# Single replacements in a minibinder against a DUF4429 domain-containing protein

The target is a DUF4429 domain-containing protein from Erysipelotrichaceae.

Target sequence: MFGKKKDKKYIVAGYLVNGIPEKENADLFITLQSDHIEIASNLDFKNKYCISINKITEIKNYSETEIEKIISQSAPGMIFGAATFGILGAMVGGRVKTKEKKTINNFLLIKYDDKEFVMKTTYLPSVNNFINEFFKIKPELNQPKTIEL

Starting binder sequence: SKEKIEKLRLYLIALAELINLILGDEDVVEITEEDVKKVVKELKKNPTMETVIKVMLKGLGYDDEEVLKKVVEEFKKYQNNRIIDRIIELVKN

Structure prediction before any mutation:
Amino acid sequence: MFGKKKDKKYIVAGYLVNGIPEKENADLFITLQSDHIEIASNLDFKNKYCISINKITEIKNYSETEIEKIISQSAPGMIFGAATFGILGAMVGGRVKTKEKKTINNFLLIKYDDKEFVMKTTYLPSVNNFINEFFKIKPELNQPKTIEL
Amino acid sequence: SKEKIEKLRLYLIALAELINLILGDEDVVEITEEDVKKVVKELKKNPTMETVIKVMLKGLGYDDEEVLKKVVEEFKKYQNNRIIDRIIELVKN
């Protein structure tokens, strides 16, 4: 029987899109800590990356459908940087998706300072739980943007 | 090796967290090197997705076929089997 800890951890597993100097499509775990998000490869632990929570300016999950719309209706640099935009376009613009292939893909964006980290995730409940817990730490980011016309 | 056991430990923690999320349990799981060795011993006999989930559920304190079916179905629905495939690869190597 496995032991239990008092401290809660929130883990998201997925694949690198862009934002750290790792292999394309690298297997990643991210974990929410009290003052940072830790990013680690689950196949090769040469490096761990940290994003300080005080530097985070945006965290958002996009469905694959939302990414398709962004790629078709926006330009590089508007929501995602040019390199990320190109990678997402290639991933989402694949030739054929069949009805027998019921992959539920989401894309987690974290913006920090003038940088971005994006990963593809396949289990939406863990991503939603992670983001909800993040907003308990930094609630000021959990507000709709007000756009003046 | 020690590195292999540590990789397995991290994958098992992630899998346990996903299973707990499916079951509505918010406990954080601690997995030791000894736990990893016990899991590996069980998995070497039959390294399939259902066996991985069953062994993990027993470690979490569940010994119920209905719980097993629920978790297996959720993993198939979301194709969360990549973590399980990585665990199986590490056990076989």

All structures and binding changes here are computed predictions for each variant, not measurements.

## Step 1: Leu18Trp

The first replacement is Leu18Trp, in the binder's first helix, where the leucine rests against target Tyr123. According to the prediction, the variant binds about as well as the running best, which is still the starting design.

Trp18 keeps that contact, reaches target Ser126 and forms a backbone hydrogen bond to Tyr123, while binder Tyr11 loses its hydrogen bond to the backbone of target Asn42. There appears to be room for a large ring but no net benefit, so Leu18 stays.

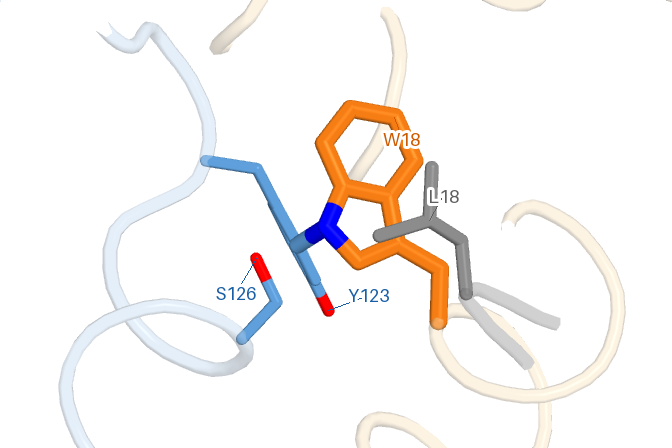
Leu18Trp beside target Tyr123 and Ser126, with the old side chain in gray, the new one in orange and target residues in blue. Only one of the repeated predictions is pictured each time, with dashes for its possible hydrogen bonds; the text follows the consensus of the predictions, so the two can differ.

## Step 2: Glu26Trp

Binder Glu26, in the loop after the first helix, forms a salt bridge with target Lys8. The binder bearing Glu26Trp is predicted to stick to the target about as well as the running best.

The tryptophan gives up the salt bridge and lies against target Asn129, while binder Lys7 and Leu10 lose contact with target Phe45. Gains and losses may roughly cancel, and the replacement is not kept.

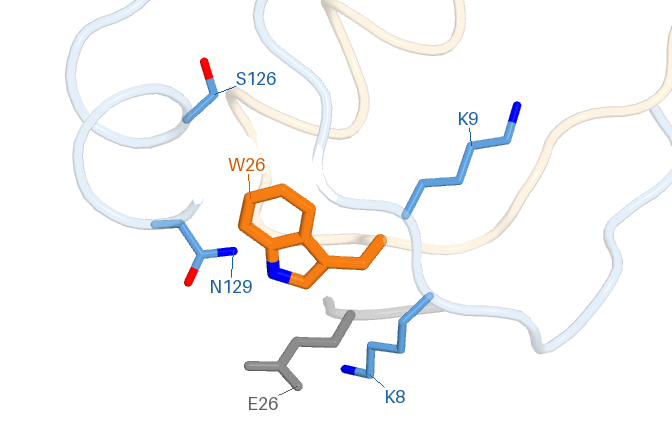
Glu26Trp with target Lys8, Lys9, Ser126 and Asn129.

## Step 3: Glu26Tyr

Glu26Tyr replaces the same glutamate, the partner of target Lys8, with a smaller aromatic residue. One would expect this variant to bind much more tightly than the running best.

Tyr26 packs against target Lys8, Tyr10 and Asn129, hydrogen-bonds to Asn129, and pairs its backbone with that of target Lys9. Binder Glu17 and Asp27 gain salt bridges to target Lys9 and Lys8, respectively. The likely benefit is a loop seated closely along this lysine-rich stretch, with backbone pairing that tryptophan did not achieve. The variant becomes the running best.

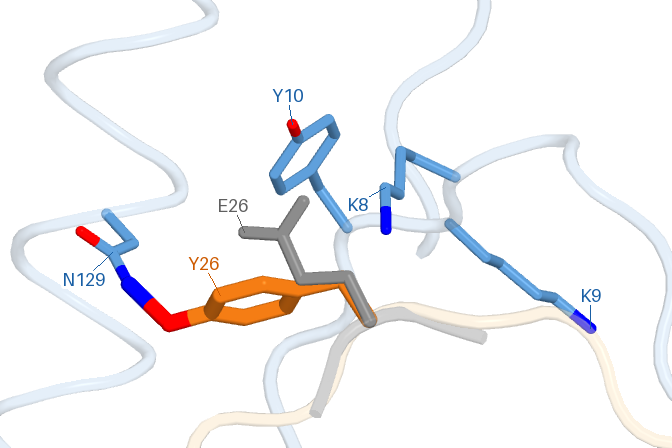
Glu26Tyr with target Lys8, Lys9, Tyr10 and Asn129, the old binder laid onto the new pose.

## Step 4: Leu21Val

Leu21Val shortens a side chain in the binder's first helix that touches target Ile11 and Ser126. After this replacement, the predicted affinity is lower than that of the running best.

Val21 reaches Ser126 but not Ile11, and binder Leu10 and Tyr11 come away from target Phe45. Valine is probably too short to span the site, and its branching near the backbone suits a helix less well. Leu21 stays.

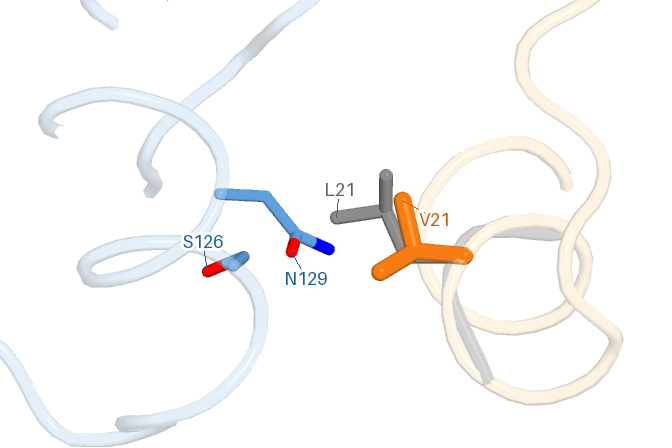
Leu21Val with target Ser126 and Asn129, the old binder laid onto the new pose.

## Step 5: Leu18Met

In the running best, binder Leu18 contacts both Phe29 and Tyr123 of the target. In the model, Leu18Met strongly disfavors binding.

Met18 retains only Tyr123, and the binder shifts on the target, with its Tyr11 losing a hydrogen bond to the backbone of target Leu43. Since tryptophan was tolerated in the starting design, size alone is an unlikely cause. A slender, flexible methionine may brace the helix less well than a branched or ring-shaped side chain. The replacement is dropped.

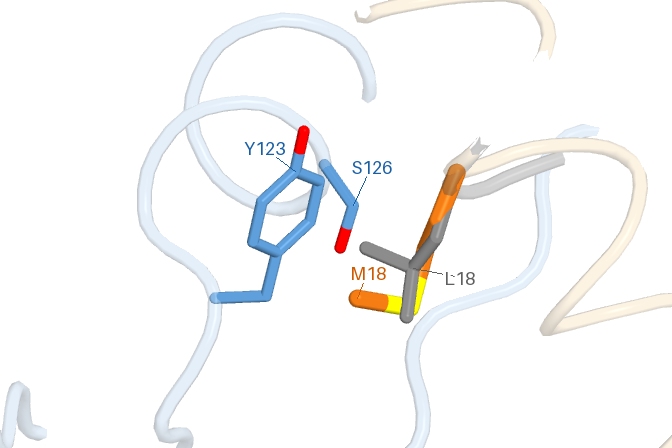
Leu18Met with target Tyr123 and Ser126, the old binder laid onto the new pose.

## Step 6: Ala14Phe

Ala14Phe puts a ring in the binder's first helix, where a methyl group meets target Phe29. The prediction has this variant binding worse than the running best.

Phe14 spreads over target Ile11, Val12, Ala13 and Phe29, but binder Leu10 and Tyr11 lose target Phe45, and the hydrogen bond from Tyr11 to target Leu43 disappears. The added bulk plausibly keeps the helix from settling, despite the wider local contact. Ala14 stays.

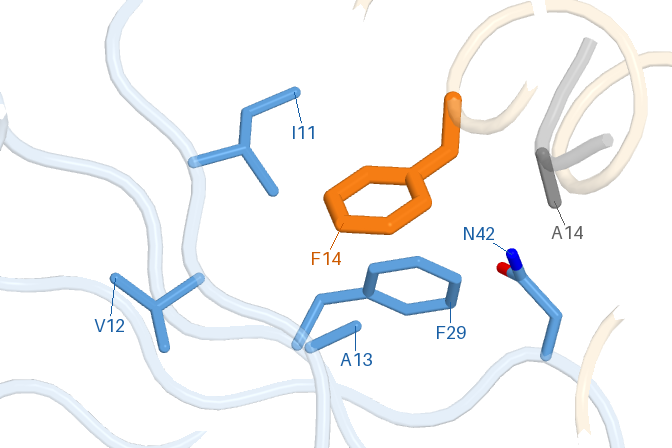
Ala14Phe with target Ile11, Val12, Ala13, Phe29 and Asn42.

## Step 7: Asn80Val

Binder Asn80, in the loop between the fourth and fifth helices, hydrogen-bonds to target Tyr15 and Tyr123 and leans on the latter. With Asn80Val, the binder is expected to stick far less well than the running best.

Val80 only grazes target Thr122. Its hydrocarbon side chain cannot form hydrogen bonds, which probably explains the loss, and new salt bridges from binder Arg86 to target Asp27 and Asp44 do not compensate. The replacement is dropped.

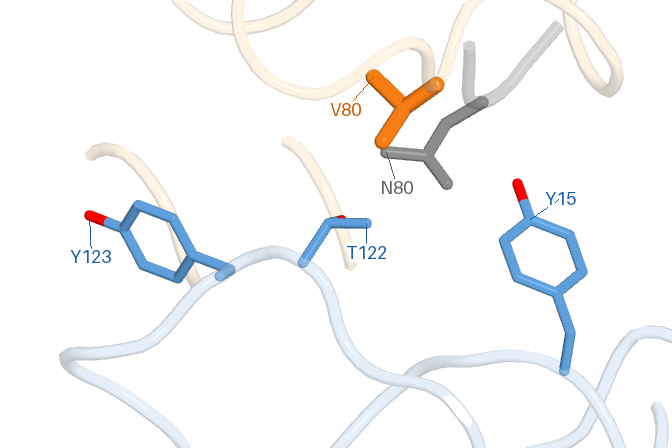
Asn80Val with target Tyr15, Thr122 and Tyr123.

## Step 8: Asp35Leu

Asp35Leu makes a position in the binder's second helix hydrophobic, where the aspartate lies against target Phe2. One would expect the variant to bind far more weakly than the running best.

The model cannot place this binder with confidence, so there are no reliable contacts to explain the result. A leucine beside a phenylalanine looks reasonable, but the aspartate may help shape the binder's surface around that ring. Asp35 stays.

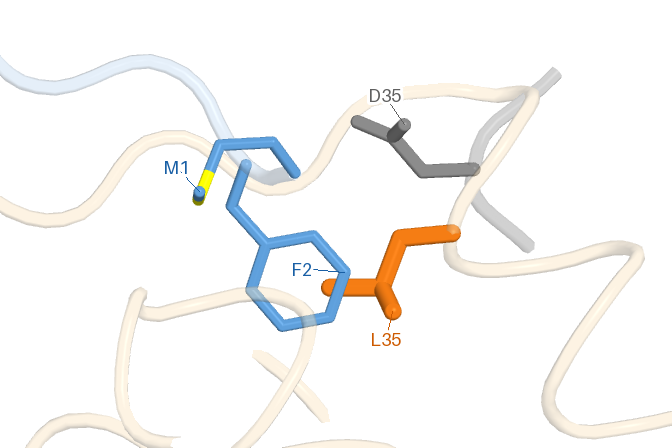
Asp35Leu with target Met1 and Phe2, the variant laid onto the earlier design's pose.

## Step 9: Asn80Asp

Asn80Asp keeps the shape of the binder residue that hydrogen-bonds to target Tyr15 and Tyr123, but turns its amide into a carboxylate. The computed affinity is far lower than that of the running best.

Asp80 still touches Tyr123, but the hydrogen bonds are gone. Together with the valine result, this suggests that the site needs a neutral amide able to both donate and accept hydrogen bonds. Asn80 is retained.

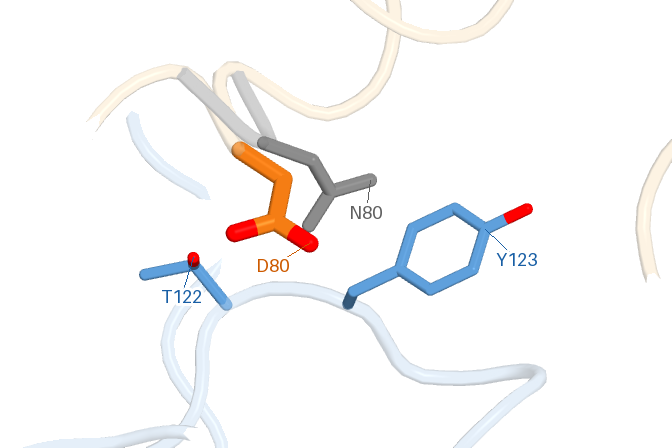
Asn80Asp with target Thr122 and Tyr123, the old binder laid onto the new pose.

## Step 10: Ala14Leu

Ala14Leu returns to the binder alanine facing target Phe29, this time with a branched aliphatic side chain. The replacement is predicted to disfavor binding relative to the running best.

Leu14 touches target Phe29 and Asn42, and no contact is lost elsewhere, so the contacts do not explain the decline. With both larger residues faring worse, a small side chain seems to fit best. Ala14 stays.

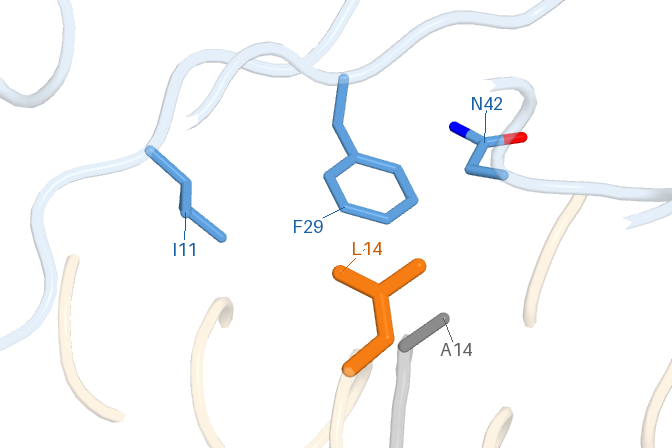
Ala14Leu with target Ile11, Phe29 and Asn42.

## Step 11: Gln79Phe

Binder Gln79, just after the fourth helix, makes a backbone hydrogen bond to target Tyr15. According to the prediction, the Gln79Phe variant binds far better than the running best.

Phe79 trades that bond for packing against target Tyr123. Binder Tyr78 gains a backbone hydrogen bond to target Thr122, and binder Arg86 bonds to the backbone of target Leu43, although binder Tyr26 loses its bond to target Asn129. Contact between the aromatic rings probably steadies this end of the interface. The variant, carrying Tyr26 and Phe79, becomes the running best.

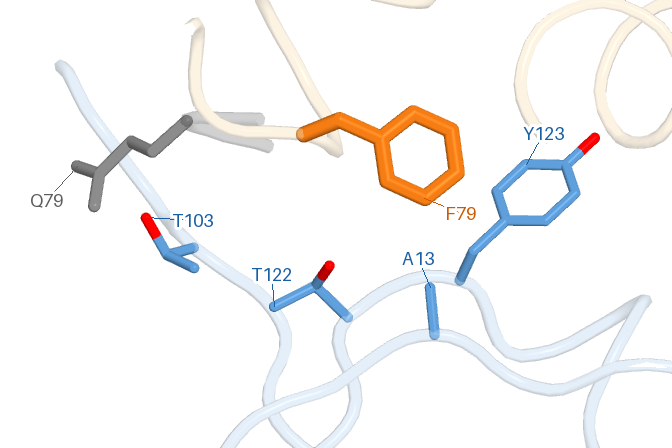
Gln79Phe with target Ala13, Thr103, Thr122 and Tyr123.

## Step 12: Asp35Pro

Asp35Pro places a proline in the binder's second helix, at the aspartate beside target Phe2. The binder bearing it is modelled as sticking less well than the running best.

Pro35 touches target Met1 and Phe2, but binder Val29 loses Phe2, and binder Gly59 no longer pairs with its backbone. As may be true of leucine here, removing the aspartate seems to disturb the fit around the target's N-terminus. The replacement is dropped.

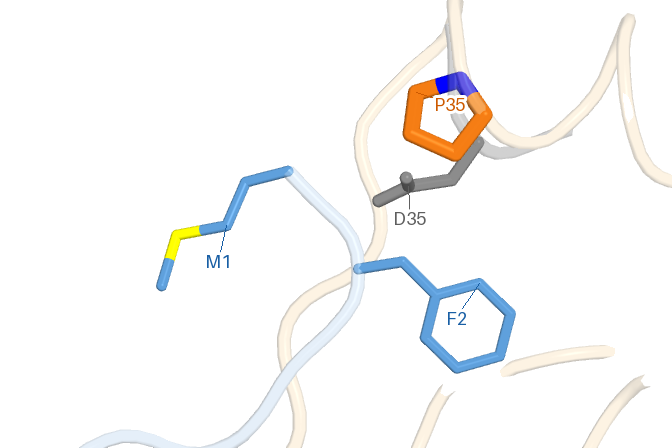
Asp35Pro with target Met1 and Phe2.

## Step 13: Tyr26Asn

Tyr26Asn removes the binder ring that contacts target Lys8, Tyr10 and Asn129, at a position whose backbone pairs with target Lys9. One would expect the variant to bind about as tightly as the running best.

Asn26 loses Asn129 but keeps the packing on Lys8 and Tyr10 and the backbone bond. Those shared contacts, more than the ring itself, probably account for the benefit in step 3. With no clear gain, Tyr26 stays.

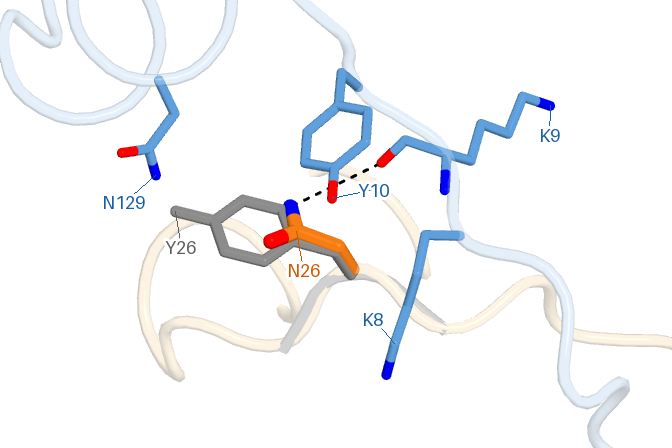
Tyr26Asn with target Lys8, Lys9, Tyr10 and Asn129.

## Step 14: Val29Ala

Val29Ala trims a residue in the binder's first loop that rests on target Phe2. The predicted affinity falls below that of the running best.

Ala29 leaves Phe2 and only brushes target Gly3. Binder Val28 also loses its backbone bond to target Asp7, and binder Glu17 its salt bridge to target Lys9. Valine likely helps both to enclose the ring and to keep the loop extended, and it is retained.

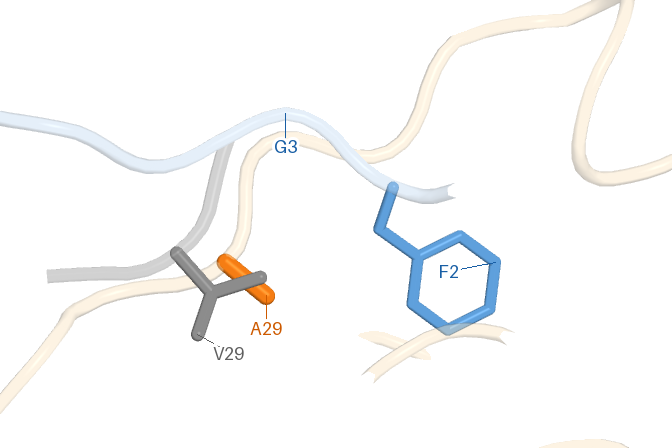
Val29Ala with target Phe2 and Gly3.

## Step 15: Tyr78His

Binder Tyr78, in the fourth helix, packs against target Tyr123 and makes a backbone hydrogen bond to target Thr122. In the prediction, Tyr78His has an essentially neutral influence on binding.

His78 preserves both contacts and adds a hydrogen bond to the backbone of Thr122. A smaller, more polar ring apparently does the same job, so the running best is unchanged.

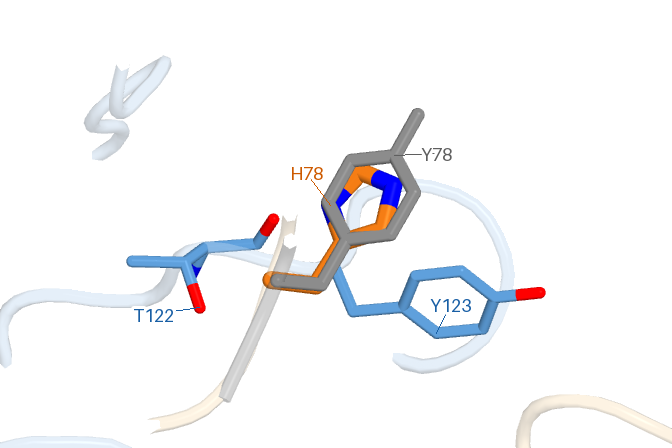
Tyr78His with target Thr122 and Tyr123.

## Step 16: Phe79Met

Phe79Met swaps the binder ring lying against target Tyr123 for a flexible hydrophobic chain. The prediction has this variant binding far worse than the running best.

Met79 still touches Tyr123, but binder Arg86 loses its hydrogen bond to the backbone of target Leu43. Given that glutamine also fared much worse than phenylalanine, the position seems to reward a flat, rigid ring over a flexible chain, whether polar or hydrophobic. Phe79 stays.

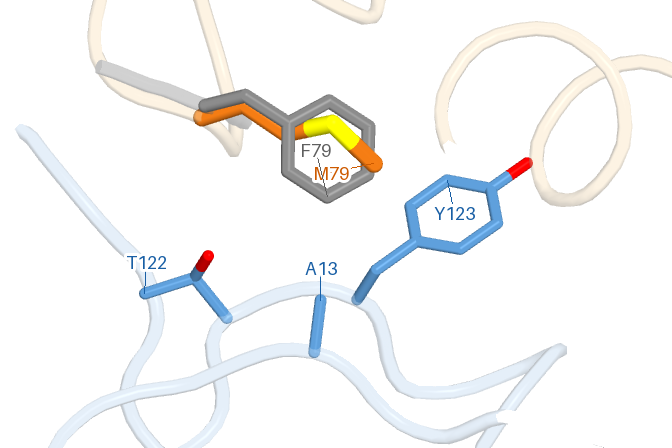
Phe79Met with target Ala13, Thr122 and Tyr123.

## The resulting design

The best design overall carries Glu26Tyr and Gln79Phe. Its interface is modelled with confidence, and it is predicted to bind far better than the starting design.

Final binder sequence: SKEKIEKLRLYLIALAELINLILGDYDVVEITEEDVKKVVKELKKNPTMETVIKVMLKGLGYDDEEVLKKVVEEFKKYFNNRIIDRIIELVKN

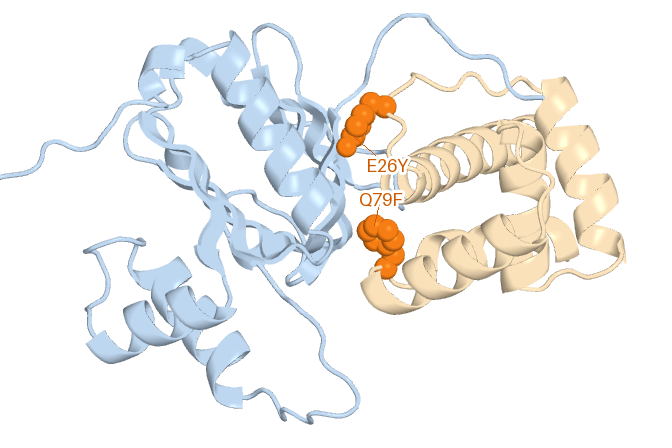
The final complex, with the target in pale blue, the binder in pale orange and the side chains that differ from the start as orange spheres.

## What this target wants from a binder

The predictions favor a binder that holds the target's N-terminal stretch through backbone pairing, here from binder residues 26, 28, 30 and 59, with acidic side chains nearby to meet the target's lysines. Tyrosine or asparagine serves at binder position 26. Target Phe2 is surrounded by binder Val29, Ile31, Asp35, Val39, Met56 and Leu60. Shrinking Val29 to alanine is disfavored, as is replacing Asp35 with leucine or proline.

Along the binder's first helix, Leu10 and Tyr11 cover target Phe45, and the predictions favor a small alanine at 14, facing target Phe29. Leucine is preferred to methionine at 18 and to valine at 21, while tryptophan at 18 brought no gain in the starting design.

Near target Tyr123 and Tyr15, the favored binder residues are tyrosine or histidine at 78, phenylalanine at 79 and asparagine at 80. The substitutes to avoid are flexible chains at 79 and either valine or aspartate at 80. Throughout, extra contacts at the replaced residue do not ensure better predicted binding, and both large gains come with new hydrogen bonds or salt bridges elsewhere in the interface.